Recognition of a primase/polymerase domain protein by a nanobody

A tryptophan, set beside a proline in a loop, is the most distinctive residue of this site on a DNA primase/polymerase bifunctional N-terminal domain-containing protein. The site also takes in other loops and strands bearing aromatic, aliphatic and charged side chains.

The target sequence is: MDTQSREVNLDWIPASGFQLRKAGVQFDAVRVDDEDGRRLADLLERMTGGDPGPVVIEAYGRRSVYFLVPPGSTAHRPWPRGVIRLNSGPAHVSYIPVPALRGRTWPLSWRFPPVAADRFVHPLLLRNAACALLS

The starting nanobody is: EVQLVESGGGLVQPGGSLRLSCAASGFTDDDYFMSWVRQAPGKGLEWVSYITSKDGITNYADSVKGRFTISRDNSKNTLYLQMNSLRAEDTASYYCARDEGGTLSPSVWGQGTLVTVSS

In silico complex, binder last:
Amino acid sequence: MDTQSREVNLDWIPASGFQLRKAGVQFDAVRVDDEDGRRLADLLERMTGGDPGPVVIEAYGRRSVYFLVPPGSTAHRPWPRGVIRLNSGPAHVSYIPVPALRGRTWPLSWRFPPVAADRFVHPLLLRNAACALLS
Amino acid sequence: EVQLVESGGGLVQPGGSLRLSCAASGFTDDDYFMSWVRQAPGKGLEWVSYITSKDGITNYADSVKGRFTISRDNSKNTLYLQMNSLRAEDTASYYCARDEGGTLSPSVWGQGTLVTVSS
């Protein structure tokens, strides 16, 4: 019997290009723009020994960095200035752009690709790193 | 105040064509994506296409590639989607969208225009 599941077979990652994903379903995101976002990703890489969880970068416009976190995980604690929380509630819906793992995905790319369907950036670590770096 | 207003939807037979328009106003940033996004009845959102303001770079979802063409006029205030070879699965509300700061995470949406492809 076949147990050969593929670790890149995640239903929220598009097969090509990119797609929008509704926050609050499989994940939320924390967005930090420009060099602050890139420095935050670098800090998380160091704090986690190279495995911070899935992080998307955008090379155009605000040059945003999106840290994918468990759904509902950004709602209960304050976040420093410069952080945009992408979540959904009764009165609002956010959408998160997610690139494919391979092919032409510009302006999006994975700074750190997902390694499993339900492993995300640790929200307390991310918040603590953001507070240390942006406050 | 920022606004996006779509028009041009309607009823069309399979194989037909429509052109959608989106009038944009109130934006001041010059590095942005303008996007078409659609939602079929009872389904989630599907990104369809974008065009960049600075370089005019276009991109399309595989589901519409070769049939739809995104464009904008030289004044930068109207976005178009030319839809050819329409199929029943293209039936959806079509929205134009952008983020005020120029990300692919849209924060400003129009009201949508309904396209129905039916024989």
């Amino acid at each position: 019997m076949d147990t050969q599941s593929r670790e890149v077979n995640l239903d929220w990652i598009p097969a090509s290009g990119f797609q929008l994903r509704k926050a609050g379903v499989q994940f939320d995101a924390v967005r930090v723009d420009d060099e602050d976002g890139r420095r935050l990703a670098d800090l998380l890489e160091r704090m986690t020994g190279g495995d911070p969880g899935p992080v998307v970068i955008e090379a155009y416009g605000r040059r945003s960095v999106y840290f994918l976190v468990p759904p509902g995980s950004t709602a209960h604690r304050p976040w420093p200035r410069g952080v945009i929380r992408l979540n959904s509630g009764p009165a609002h819906v956010s959408y998160i752009p997610v690139p494919a793992l391979r092919g032409r995905t510009w302006p999006l790319s994975w700074r750190f690709p997902p390694v499993a369907a339900d492993r995300f950036v640790h929200p307390l670590l991310l918040r603590n790193a953001a507070c240390a770096l942006l406050s | 105040e920022v606004q996006l207003v779509e028009s041009g939807g309607g009823l069309v037979q399979p194989g037909g064509s429509l052109r959608l328009s989106c009038a944009a106003s109130g934006f001041t940033d010059d590095d942005y994506f303008m996007s078409w996004v659609r939602q079929a009845p009872g389904k989630g959102l599907e990104w369809v296409s974008y065009i960049t303001s600075k370089d005019g770079i276009t991109n399309y979802a595989d589901s519409v590639k070769g049939r739809f063409t995104i464009s904008r006029d030289n004044s930068k205030n109207t976005l178009y989607l030319q839809m050819n070879s329409l199929r029943a699965e293209d039936t959806a509300s079509y929205y134009c969208a952008r983020d005020e700061g120029g990300t692919l995470s849209p924060s400003v949406w129009g009201q949508g225009t309904l396209v129905t492809v039916s024989s």

Numbering runs sequentially along each chain and follows no antibody scheme. All structures and binding outcomes here are computational estimates, and none has been measured. Each variant makes one change to the template, the best design so far, and is compared with it.

1. S105N, in the binder's CDR3, is predicted to bind far more weakly. The serine rests against target Y66 and hydrogen-bonds to the backbone of target Y95, whereas asparagine holds no steady contact. Although also polar, the longer amide probably cannot match the geometry of the short hydroxyl. The template keeps its serine.

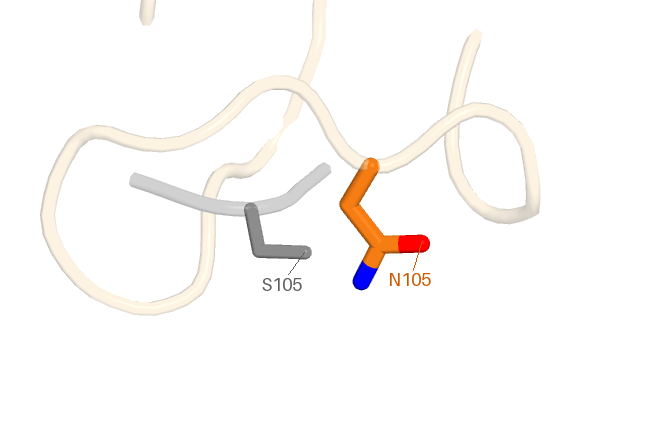
S105N is shown with the old binder laid onto the new pose, the old side chain gray and the new one orange, and no target residue (otherwise blue) near enough to draw. Dashes in these pictures mark polar contacts in a single prediction; the description keeps to bonds found in a majority of the models.

2. S107M, further along CDR3, is expected to hurt. Neither serine nor methionine has a lasting contact with the target, so the contacts do not explain the loss. The change is dropped.

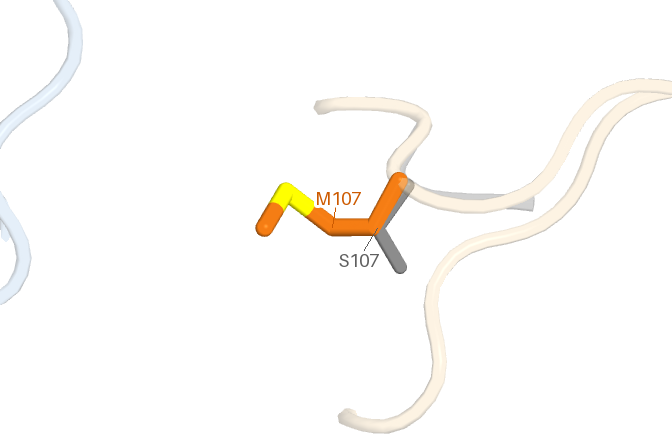
S107M is shown with no target residue close enough to draw.

3. With L104K in CDR3, predicted affinity is much lower. The leucine nestles among target F18, P97, P107 and L108, while its backbone hydrogen-bonds to target E58. The lysine variant cannot be placed on the target with confidence, plausibly because burying a charge among these nonpolar groups is costly. Leucine stays.

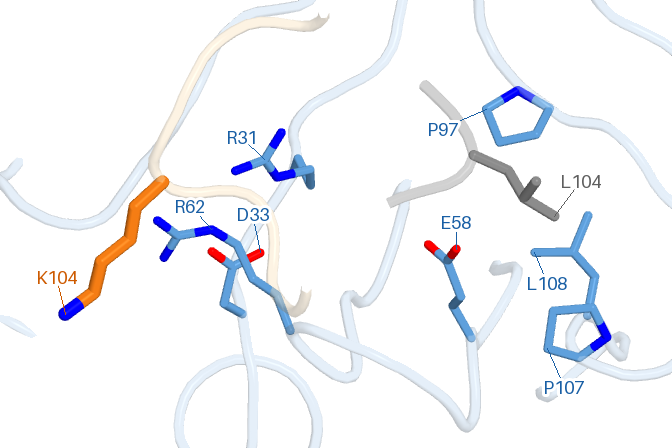
L104K is laid onto the earlier design's pose, with target residues including E58, P97, P107 and L108.

4. Y50F, in CDR2, is predicted to bind more tightly. Tyrosine lies against target F18 and P107 and hydrogen-bonds to the backbone of W106, the target's loop tryptophan. Phenylalanine gives up that bond, keeps the ring contacts and adds packing against W106. A polar group must shed water to enter an interface, so the hydroxyl may cost more here than its bond repays. This variant becomes the template.

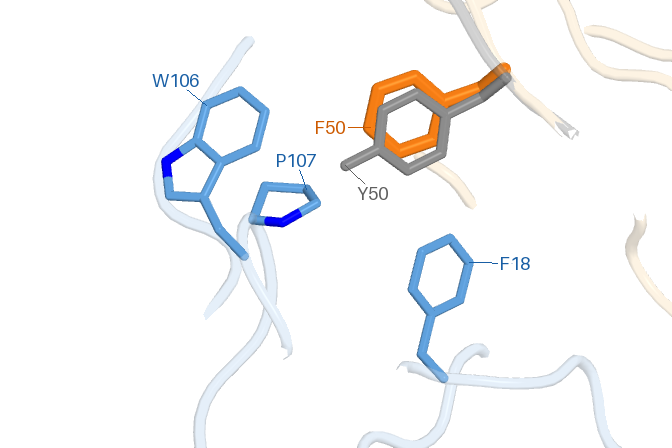
Y50F is shown with target F18, W106 and P107.

5. L104W, in CDR3, is expected to be a much weaker binder. In the new template, leucine touches target E58 as well as F18, P97, P107 and L108, and retains its backbone bond to E58. With tryptophan, no reliable binding arrangement emerges. Hydrophobic character alone seems insufficient, and the indole may be too large for this pocket. The template is unchanged.

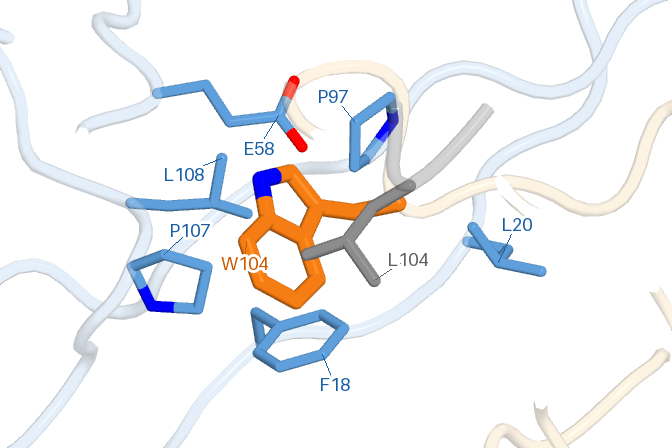
L104W is laid onto the earlier design's pose, among target F18, L20, E58, P97, P107 and L108.

6. L104K, now made in the template carrying Y50F, is again expected to hurt severely. The leucine's nonpolar contacts and backbone bond give way to a complex too uncertain to interpret. The gain in CDR2 apparently does nothing to make a charge acceptable at this CDR3 position, and lysine is again discarded.

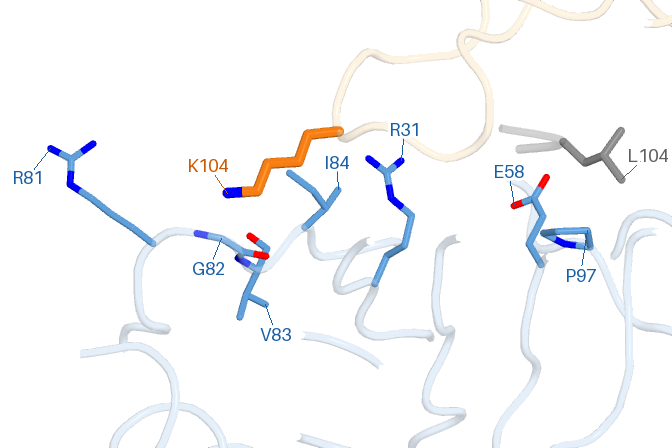
L104K is laid onto the earlier design's pose, with target residues including R31, E58, I84 and P97.

7. Predicted affinity is also far lower for L104Y. Where leucine fits between target F18, P97, P107 and L108, tyrosine leaves the binder without a well-defined position. Its rigid ring and polar tip probably suit this hollow less well than a compact, branched hydrocarbon does. The template retains L104.

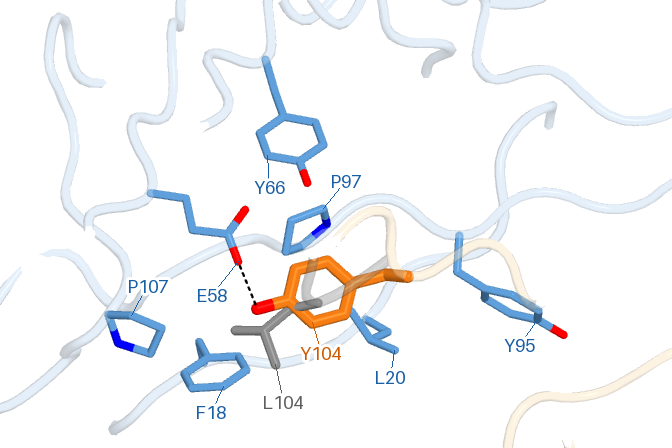
L104Y is shown with target F18, L20, E58, Y66, Y95, P97 and P107.

8. T103G, in CDR3, is expected to help. Threonine leans on target R31 and R62, while glycine only grazes R31 and E58. Contacts also shift elsewhere. Binder L104 loses its packing and backbone bond with target E58, but in CDR1, binder F33 picks up E58 and binder Y32 meets target G61 and R62. Removing a branched side chain frees the backbone, which may let CDR3 relax and CDR1 settle closer. T103G joins Y50F in the template.

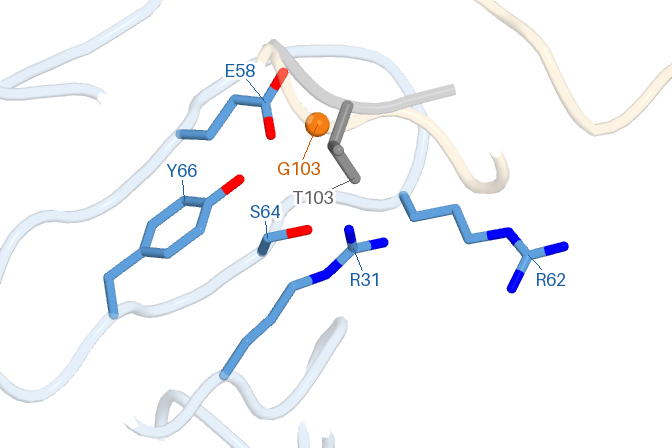
T103G is shown with target R31, E58, R62, S64 and Y66.

9. G102R, at the adjacent CDR3 position, is predicted to bind much more weakly. Glycine only brushes target R31 and R62. Arginine packs against R62, but in doing so brings like charges together. Repulsion probably outweighs the added contact, and the loop may also have trouble accommodating a large side chain. Glycine is kept.

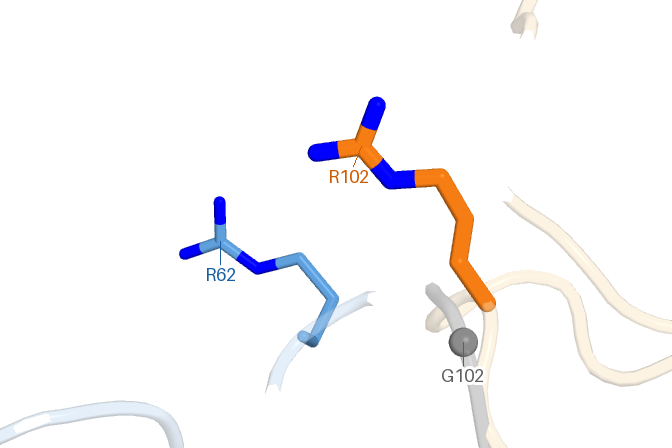
G102R is shown beside target R62.

10. F50I, in CDR2, lowers predicted affinity sharply. Phenylalanine spans target F18, W106 and P107, whereas the isoleucine variant has no dependable placement. Since tyrosine and phenylalanine both serve here, the likely requirement is a flat ring with the reach to meet the target's aromatic and proline rings. F50 remains in the template.

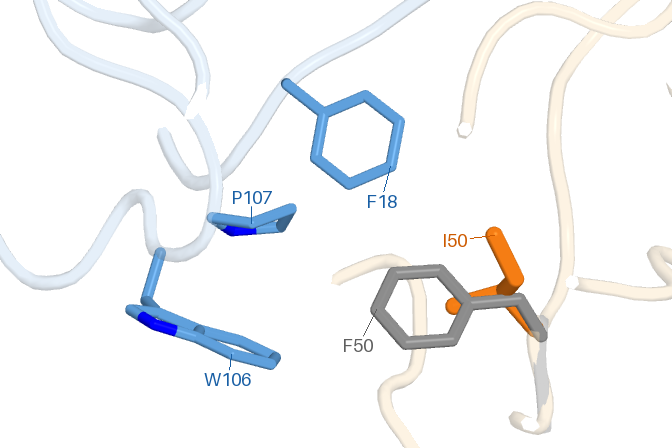
F50I is laid onto the earlier design's pose, with target F18, W106 and P107.

11. D99Y, in CDR3, is expected to be a far weaker binder. Aspartate forms a salt bridge with R31 on a target strand, and with tyrosine the modelled complex becomes uncertain. Loss of the charge pair is a likely cause, though this variant cannot separate it from the added bulk. Aspartate stays.

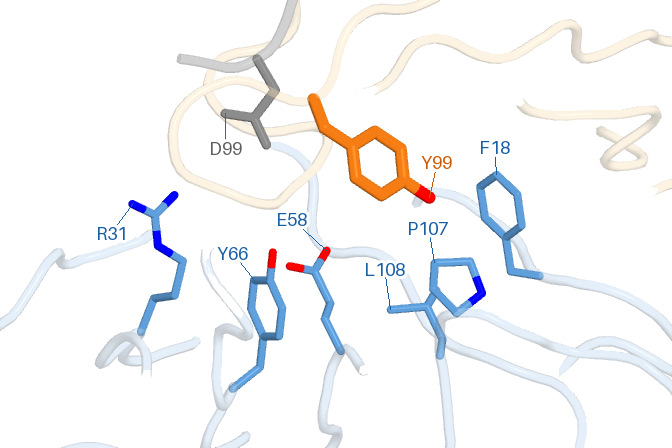
D99Y is shown with target F18, R31, E58, Y66, P107 and L108.

12. For S105R in CDR3, predicted affinity falls a long way. Serine supplies the hydrogen bond to the backbone of target Y95, and the arginine variant finds no convincing fit. As with asparagine, a longer polar side chain seems unable to stand in for a hydroxyl held close to a strand. The change is not kept.

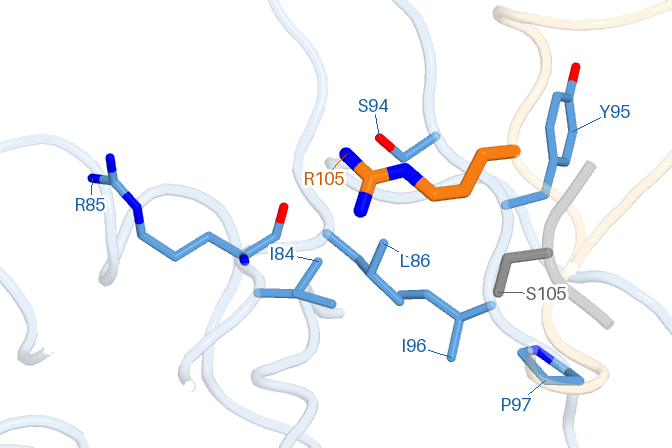
S105R is laid onto the earlier design's pose, with target residues including R85, L86, Y95 and P97.

13. L104A, in CDR3, is expected to hurt greatly. Leucine still contacts target F18, P97, P107 and L108 in this template, and trimming it to a methyl group leaves the binding mode unresolved. Alanine presumably underfills the pocket. Taken with lysine, tryptophan and tyrosine, this suggests that size, shape and nonpolar character all matter. Leucine is retained.

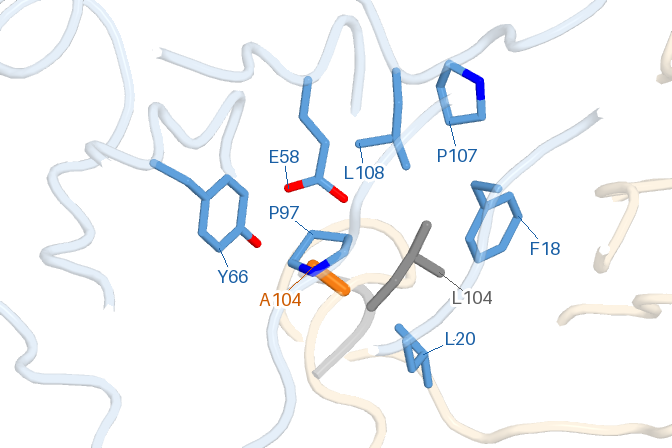
L104A is shown with target F18, L20, E58, Y66, P97, P107 and L108.

14. G102W, in CDR3, is predicted to bind far more weakly. Glycine makes only glancing contact with target R31 and R62, yet the tryptophan variant cannot be positioned reliably. Tryptophan is uncharged, so repulsion cannot explain both changes tried here. Limited room, or a need for glycine's backbone freedom, would fit both. The template stands.

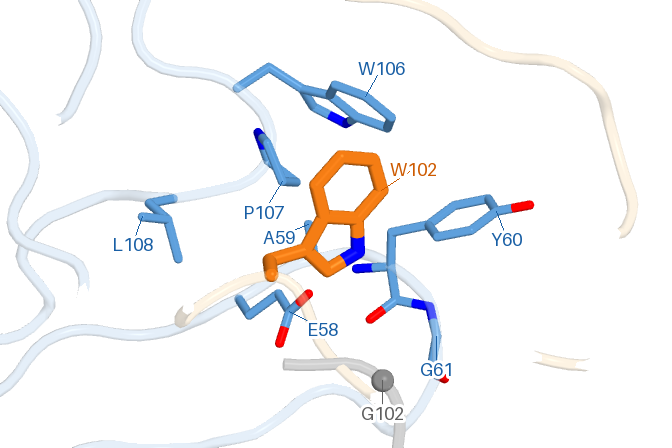
G102W is laid onto the earlier design's pose, with target residues including E58, Y60, G61 and W106.

15. S105W, in CDR3, is expected to be a much weaker binder. Tryptophan lies against target L20 and Y95, but the hydrogen bond to the Y95 backbone is gone. In CDR1, binder Y32 also parts from target G61 and R62, and binder F33 from target E58. The large ring may shift the binder, gaining local contact at the expense of the wider fit. Serine stays.

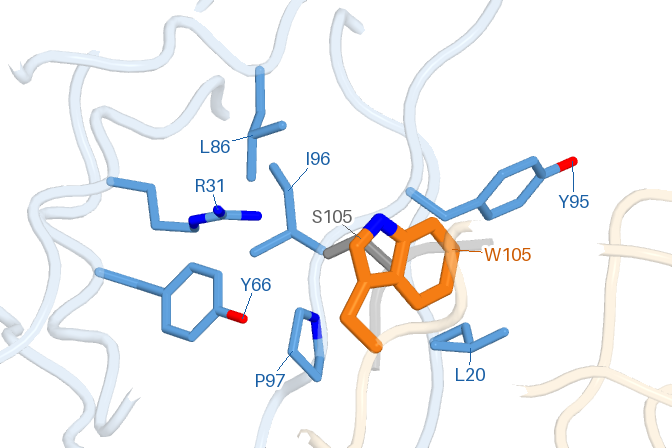
S105W is shown with target residues including L20, Y66, L86, Y95 and P97.

The best design overall carries Y50F and T103G. It is predicted to bind far more tightly than the starting nanobody, and its interface is modelled with confidence.

Its sequence is: EVQLVESGGGLVQPGGSLRLSCAASGFTDDDYFMSWVRQAPGKGLEWVSFITSKDGITNYADSVKGRFTISRDNSKNTLYLQMNSLRAEDTASYYCARDEGGGLSPSVWGQGTLVTVSS

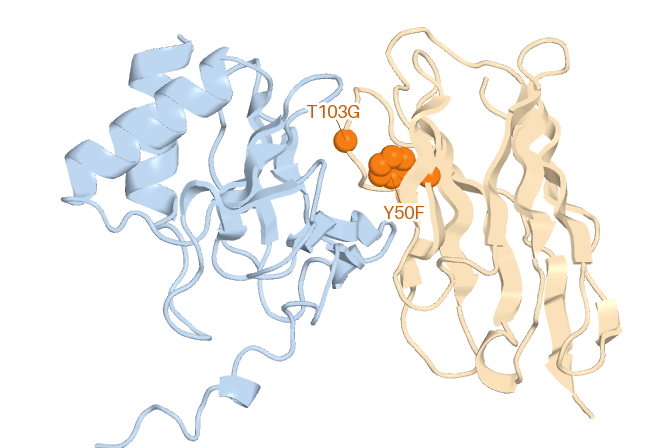
The whole final complex is shown with the target pale blue, the binder pale orange and the changes Y50F and T103G as orange spheres.

For this target, the predictions favor a closely fitted nonpolar core. At binder position 104 they favor leucine, seated among target F18, P97, P107 and L108, over charged, aromatic or much smaller residues. At binder position 50 they favor an aromatic ring against target F18, W106 and P107, with phenylalanine ahead of tyrosine and far ahead of isoleucine. Binder Y32 and F33 extend the interface around target Y60, while framework W47 covers target F18 and L20, and framework L45 and W109 meet target Y95, although no variant tests these positions.

Around that core, the predictions favor short polar side chains and a lean CDR3: aspartate at binder position 99 to pair with target R31, serine at 105 to bond with the backbone of target Y95, and glycine at 102 and 103. The changes to avoid are those that remove these polar links, add bulk at binder position 102 or 105, or put a positive charge beside target R62.